Interviewer: The target is the ATP-binding domain of the Aspergillus oryzae RNA helicase fal1: IVQICKGRDTIAQAQSGTGKTATFSISILQVIDTVVRESQALVLSPTRELATQIQSVIMALGDYMNVQCHACIGGTNIGEDIRKLDYGQHVVSGTPGRVADMIRRRHLRTRHIKMLVLDEADELLNRGFREQIYDVYRYLPPATQVVVVSATLPYDVLDMTTKFMTDPVRV

The starting design is a 64-residue minibinder: DETYLDLLAELIPAAIEQGVLDTPENLKAYIKEFVKLVKAAKKNGEITLEDIRERMIEFAKKLQ

How does it sit?

Designer: Its first helix lays Y4, L5, L8 and I12 across target Y64, M65, L29, Q30 and I26. Its second runs from target T18, past A60 and L61, to D63 and Y64. All structures and outcomes here are computed, with no assay behind them.

Interviewer: Would P24F be worth keeping for binding?

Designer: Yes, predicted binding improves. Early in the second helix, proline reaches only target T18, while phenylalanine also meets T21, L50, Q53 and V57, probably covering surface that proline leaves exposed. Binder L8, I12 and L27 gain contacts too. This candidate becomes the template for further substitutions.

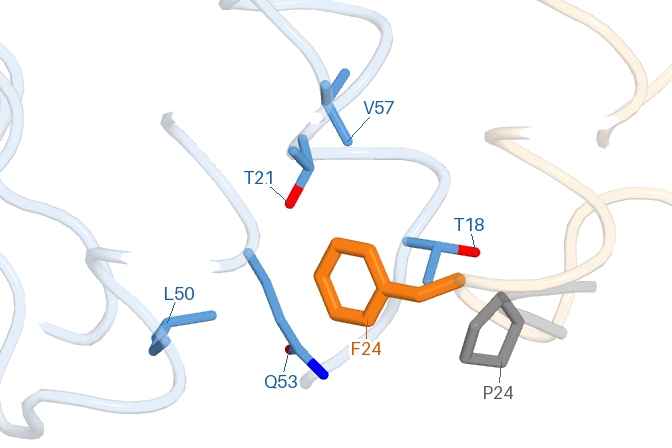
P24F beside target T18, T21, L50, Q53 and V57, with the old side chain gray, the new one orange and target residues blue. The close-ups each come from a single predicted structure, whose polar contacts are dashed; the text counts only contacts that most of the models share.

Interviewer: Quick check on K42N: gain, loss, or wash?

Designer: A predicted wash, so the template stays. This second-helix lysine only grazes target Y64, and asparagine makes no lasting contact, so there seems little to lose.

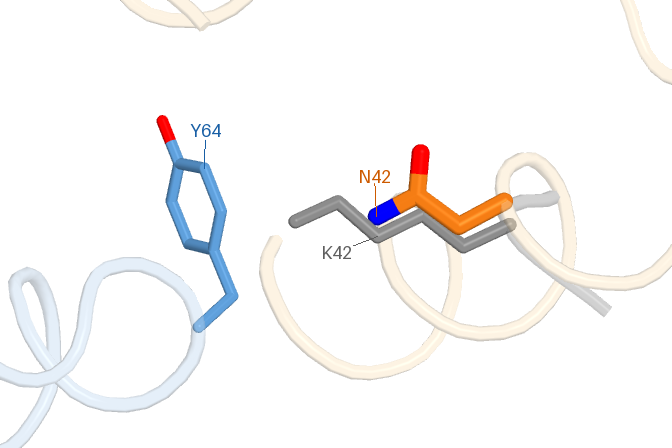
K42N beside target Y64.

Interviewer: Claim: the L27F candidate and the template bind about equally. True or false?

Designer: False; it is predicted to bind worse. The ring keeps leucine's contacts with target T18, A22 and V57 and adds T21, which binder F24 loses. The two second-helix rings may compete for room.

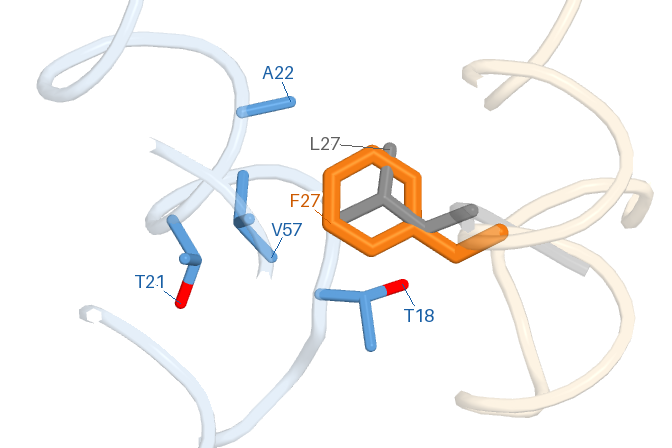
L27F with target T18, T21, A22 and V57.

Interviewer: Would I12F with F24N be worth adopting?

Designer: No, modelled binding declines. Binder F12 adds target I26 to its A22 contact, but N24 trades the ring's broad coverage for a hydrogen bond to target Q53. Lost packing is a plausible cause, though neither substitution is isolated.

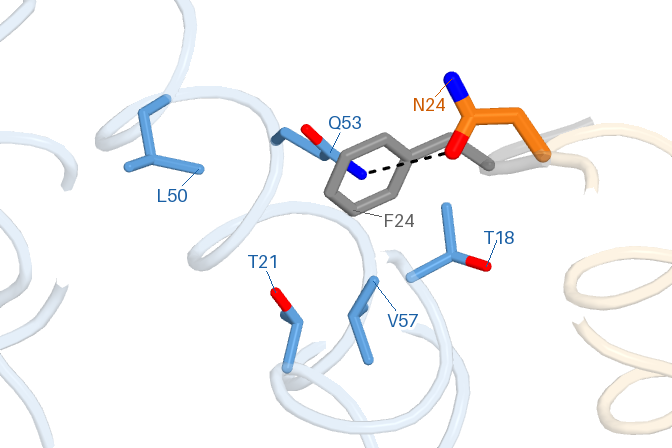
F24N with target T18, T21, L50, Q53 and V57.

Interviewer: L27H plus K28N: gain, loss, or wash?

Designer: A large predicted loss. Histidine keeps leucine's partners and hydrogen-bonds to the backbone of target A22, while binder position 28 stays marginal. Binder F24, I31 and V35 lose target V57, A60 and L61, respectively. Burying a polar ring may unsettle the second helix, but K28N could contribute.

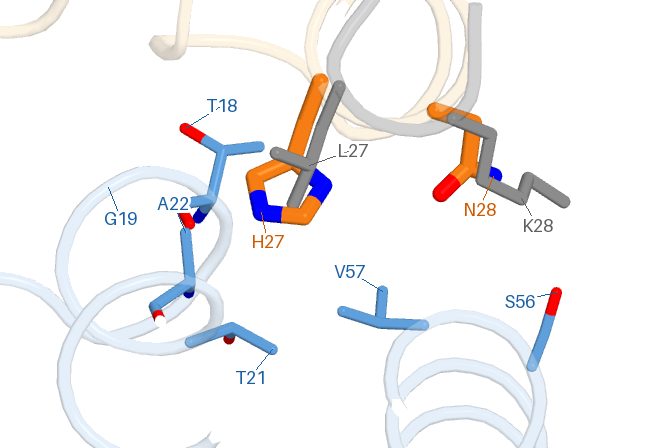
L27H and K28N near target T18, A22, S56 and V57.

Interviewer: True or false: F24Y binds about as well as the template.

Designer: True, as modelled. Tyrosine keeps most of the ring's contacts, losing target L50 and adding a hydrogen bond to T21. The hydroxyl brings no evident advantage, so phenylalanine stays.

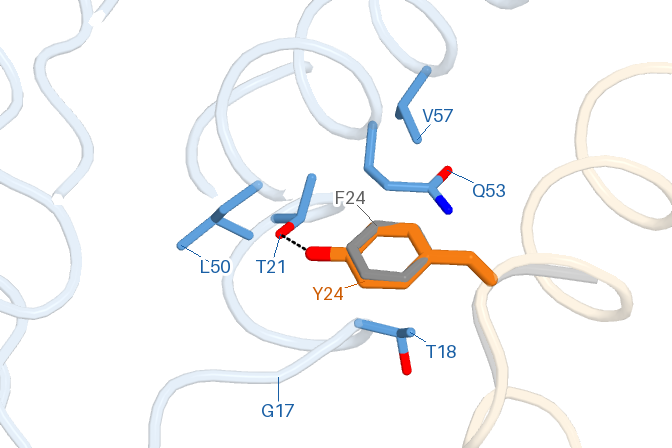
F24Y among target T18, T21, L50, Q53 and V57.

Interviewer: Is Y4R worth keeping?

Designer: No, expected binding falls. Either side chain rests against target Y64 from the first helix, but a flexible, charged arginine probably suits that ring less than another aromatic does. Binder V35 also exchanges target L61 for D63.

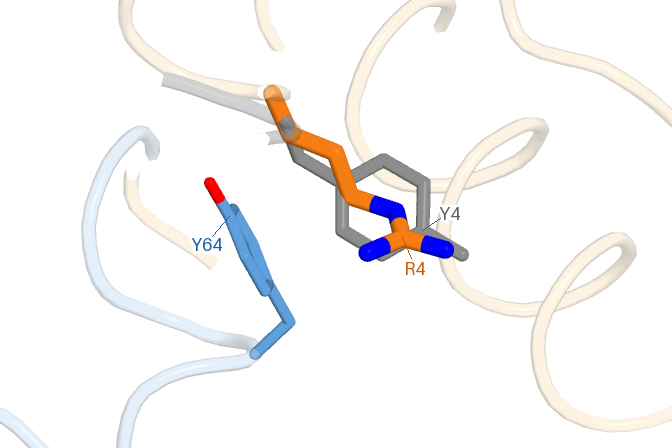
Y4R beside target Y64.

Interviewer: I16V with D22P: gain, loss, or wash?

Designer: A computed wash, and neither is kept. The shorter valine loosens the first helix's contact with target G19, while binder loop position 22 only skims target T18 either way.

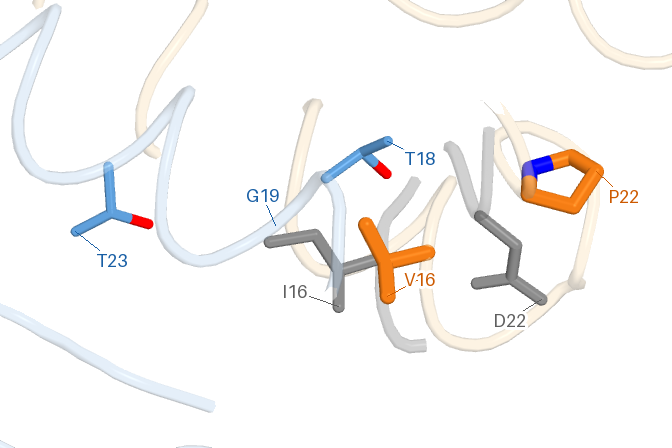
I16V and D22P near target T18, G19 and T23.

Interviewer: Claim: L21Y with K39A leaves binding about the same.

Designer: False; predicted binding is worse. Binder loop residue 21 keeps its backbone hydrogen bond to target T18, which needs no particular side chain. On the second helix, alanine removes lysine's salt bridge to target D63 and its contact with Y64. That is the likelier cost, though the tyrosine may share it.

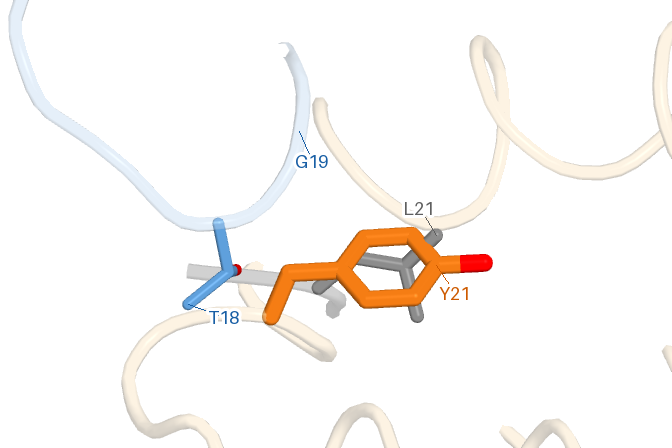
L21Y beside target T18 and G19.

Interviewer: Would D1L with L5Y be worth adopting?

Designer: No, computed binding declines. The binder's first residue still meets target Y64 and M65, and Y5 adds Y64 to leucine's partners, target L29, Q30 and M65. However, binder L8 loses target L61, so the pair's bulk may displace the first helix.

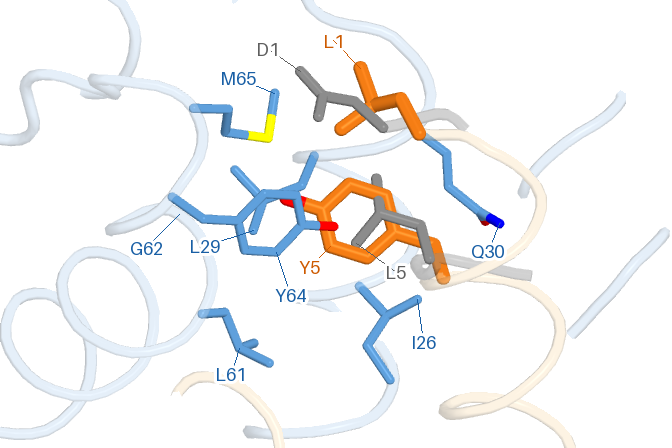
L5Y and D1L near target L29, Q30, L61, Y64 and M65.

Interviewer: Quick check on I12V with K28M?

Designer: A predicted gain, and both enter the template. Binder residue 12 shifts from target A22 to I26. Methionine settles against target S56 and V57, which lysine only brushes, and an uncharged chain plausibly suits that valine better. Binder I31 gains target V57, while F24 loses target T18, T21 and V57. The credit belongs to the pair.

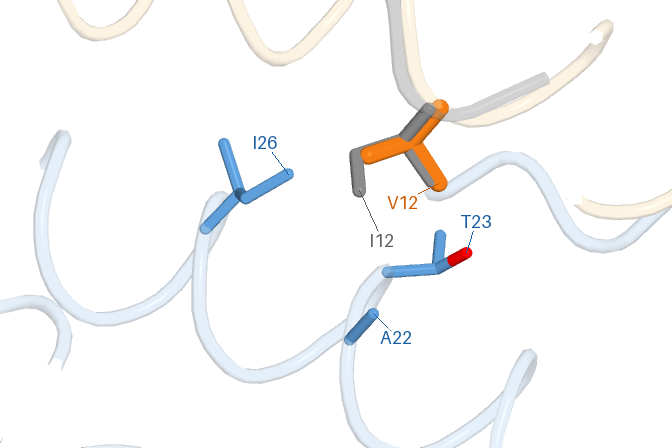
I12V with target A22, T23 and I26.

Interviewer: True or false: I31L binds about like this template.

Designer: True, by prediction. Leucine holds target V57 and L61 and lets go of A60. Either hydrophobic shape seems to serve midway along the second helix, and isoleucine stays.

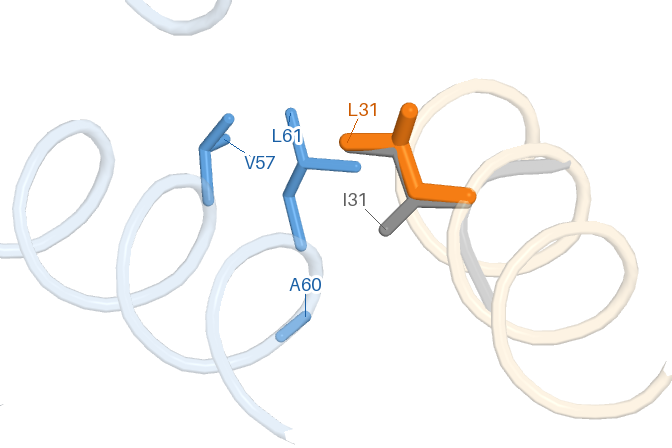
I31L with target V57, A60 and L61.

Interviewer: Are D6E and E17D together worth keeping?

Designer: Not especially; modelled binding hardly changes. Binder D6 gives up a hydrogen bond to target Q30, and residue 17 draws back from target I1. Both first-helix substitutions preserve charge, and those contacts appear dispensable.

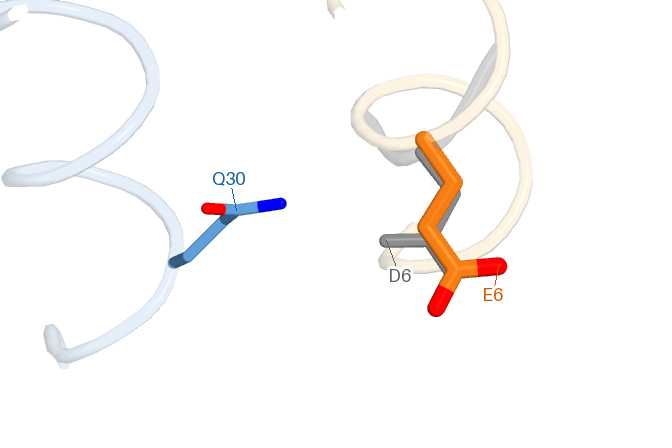
D6E beside target Q30.

Interviewer: T23N: gain, loss, or wash?

Designer: A predicted wash, so threonine stays. This loop position goes from grazing target T18 to making a backbone hydrogen bond with it, and binder L21 gains one with target G19. The contacts don't explain the lack of benefit.

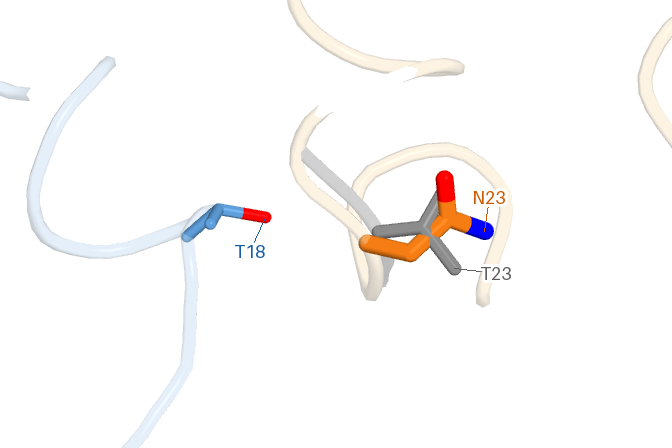
T23N beside target T18.

Interviewer: Claim: the candidate with E2H and L8I binds about like the template.

Designer: False; it is predicted to bind better, and both carry forward. Near the binder's N-terminus, glutamate has no settled partner, whereas histidine lies against target Q30 and hydrogen-bonds to its backbone. Binder I8 keeps leucine's contacts with target I26 and L61. Histidine makes the more visible change, but isoleucine's shape could matter too.

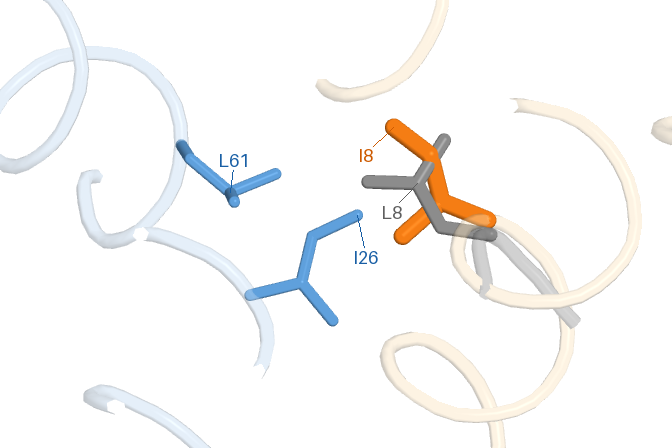
L8I with target I26 and L61.

Interviewer: Would F24Q be worth adopting?

Designer: Not especially; expected binding is much the same. In this template phenylalanine rests only on target Q53. Glutamine keeps that contact and hydrogen-bonds to its backbone, so a ring seems unnecessary in this setting.

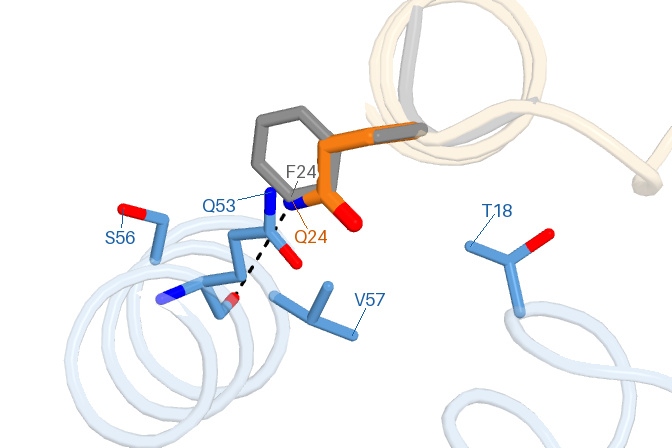
F24Q near target T18, Q53, S56 and V57.

Interviewer: V12N with F24M: gain, loss, or wash?

Designer: A computed loss. Asparagine stays against target I26 and adds a hydrogen bond to T23, while methionine reaches target T18 and V57 besides Q53. Binder I31 loses target V57. A polar amide beside a hydrophobic side chain may be costly, but either substitution could be responsible.

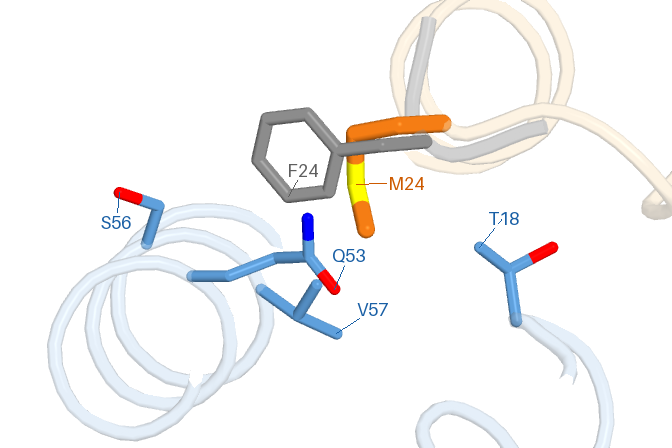
F24M near target T18, Q53, S56 and V57.

Interviewer: Which design comes out best?

Designer: The one carrying E2H, L8I, I12V, P24F and K28M, predicted to bind far better than the start, with a confidently modelled interface: DHTYLDLIAELVPAAIEQGVLDTFENLMAYIKEFVKLVKAAKKNGEITLEDIRERMIEFAKKLQ

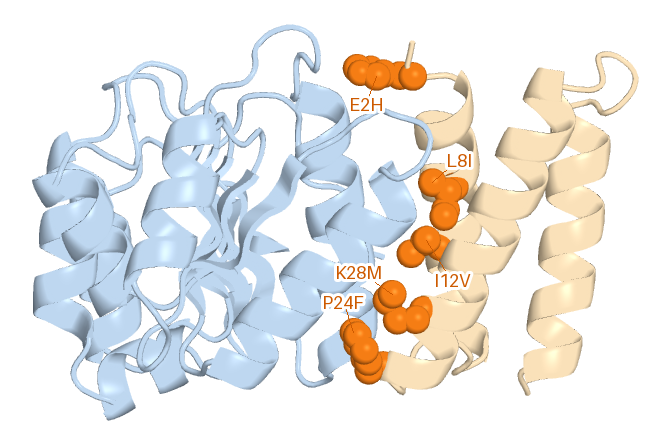
The final complex, with the target pale blue, the binder pale orange and side chains that differ from the start as orange spheres.

Interviewer: What does this target want from a binder?

Designer: The predictions favor a core of moderately sized hydrophobic side chains. Binder L5, I8 and V12 cover target I26, L29, L61 and M65, while binder L27, M28 and I31 gather around target V57. Binder position 24 favors reach toward target Q53: phenylalanine beats proline, and tyrosine and glutamine each match it in their respective templates.

Around that core, they favor an aromatic at binder position 4 against target Y64, which binder V35 and V38 also touch. Binder K39 pairs with target D63 and binder H2 with target Q30, though support for both comes from paired substitutions.

They disfavor a bulky ring at binder position 27 and, again judging from pairs, extra bulk at 5 or 12 and polar side chains at 12 or 27. An added hydrogen bond is no guarantee of better predicted binding, especially when hydrophobic contacts are lost alongside it.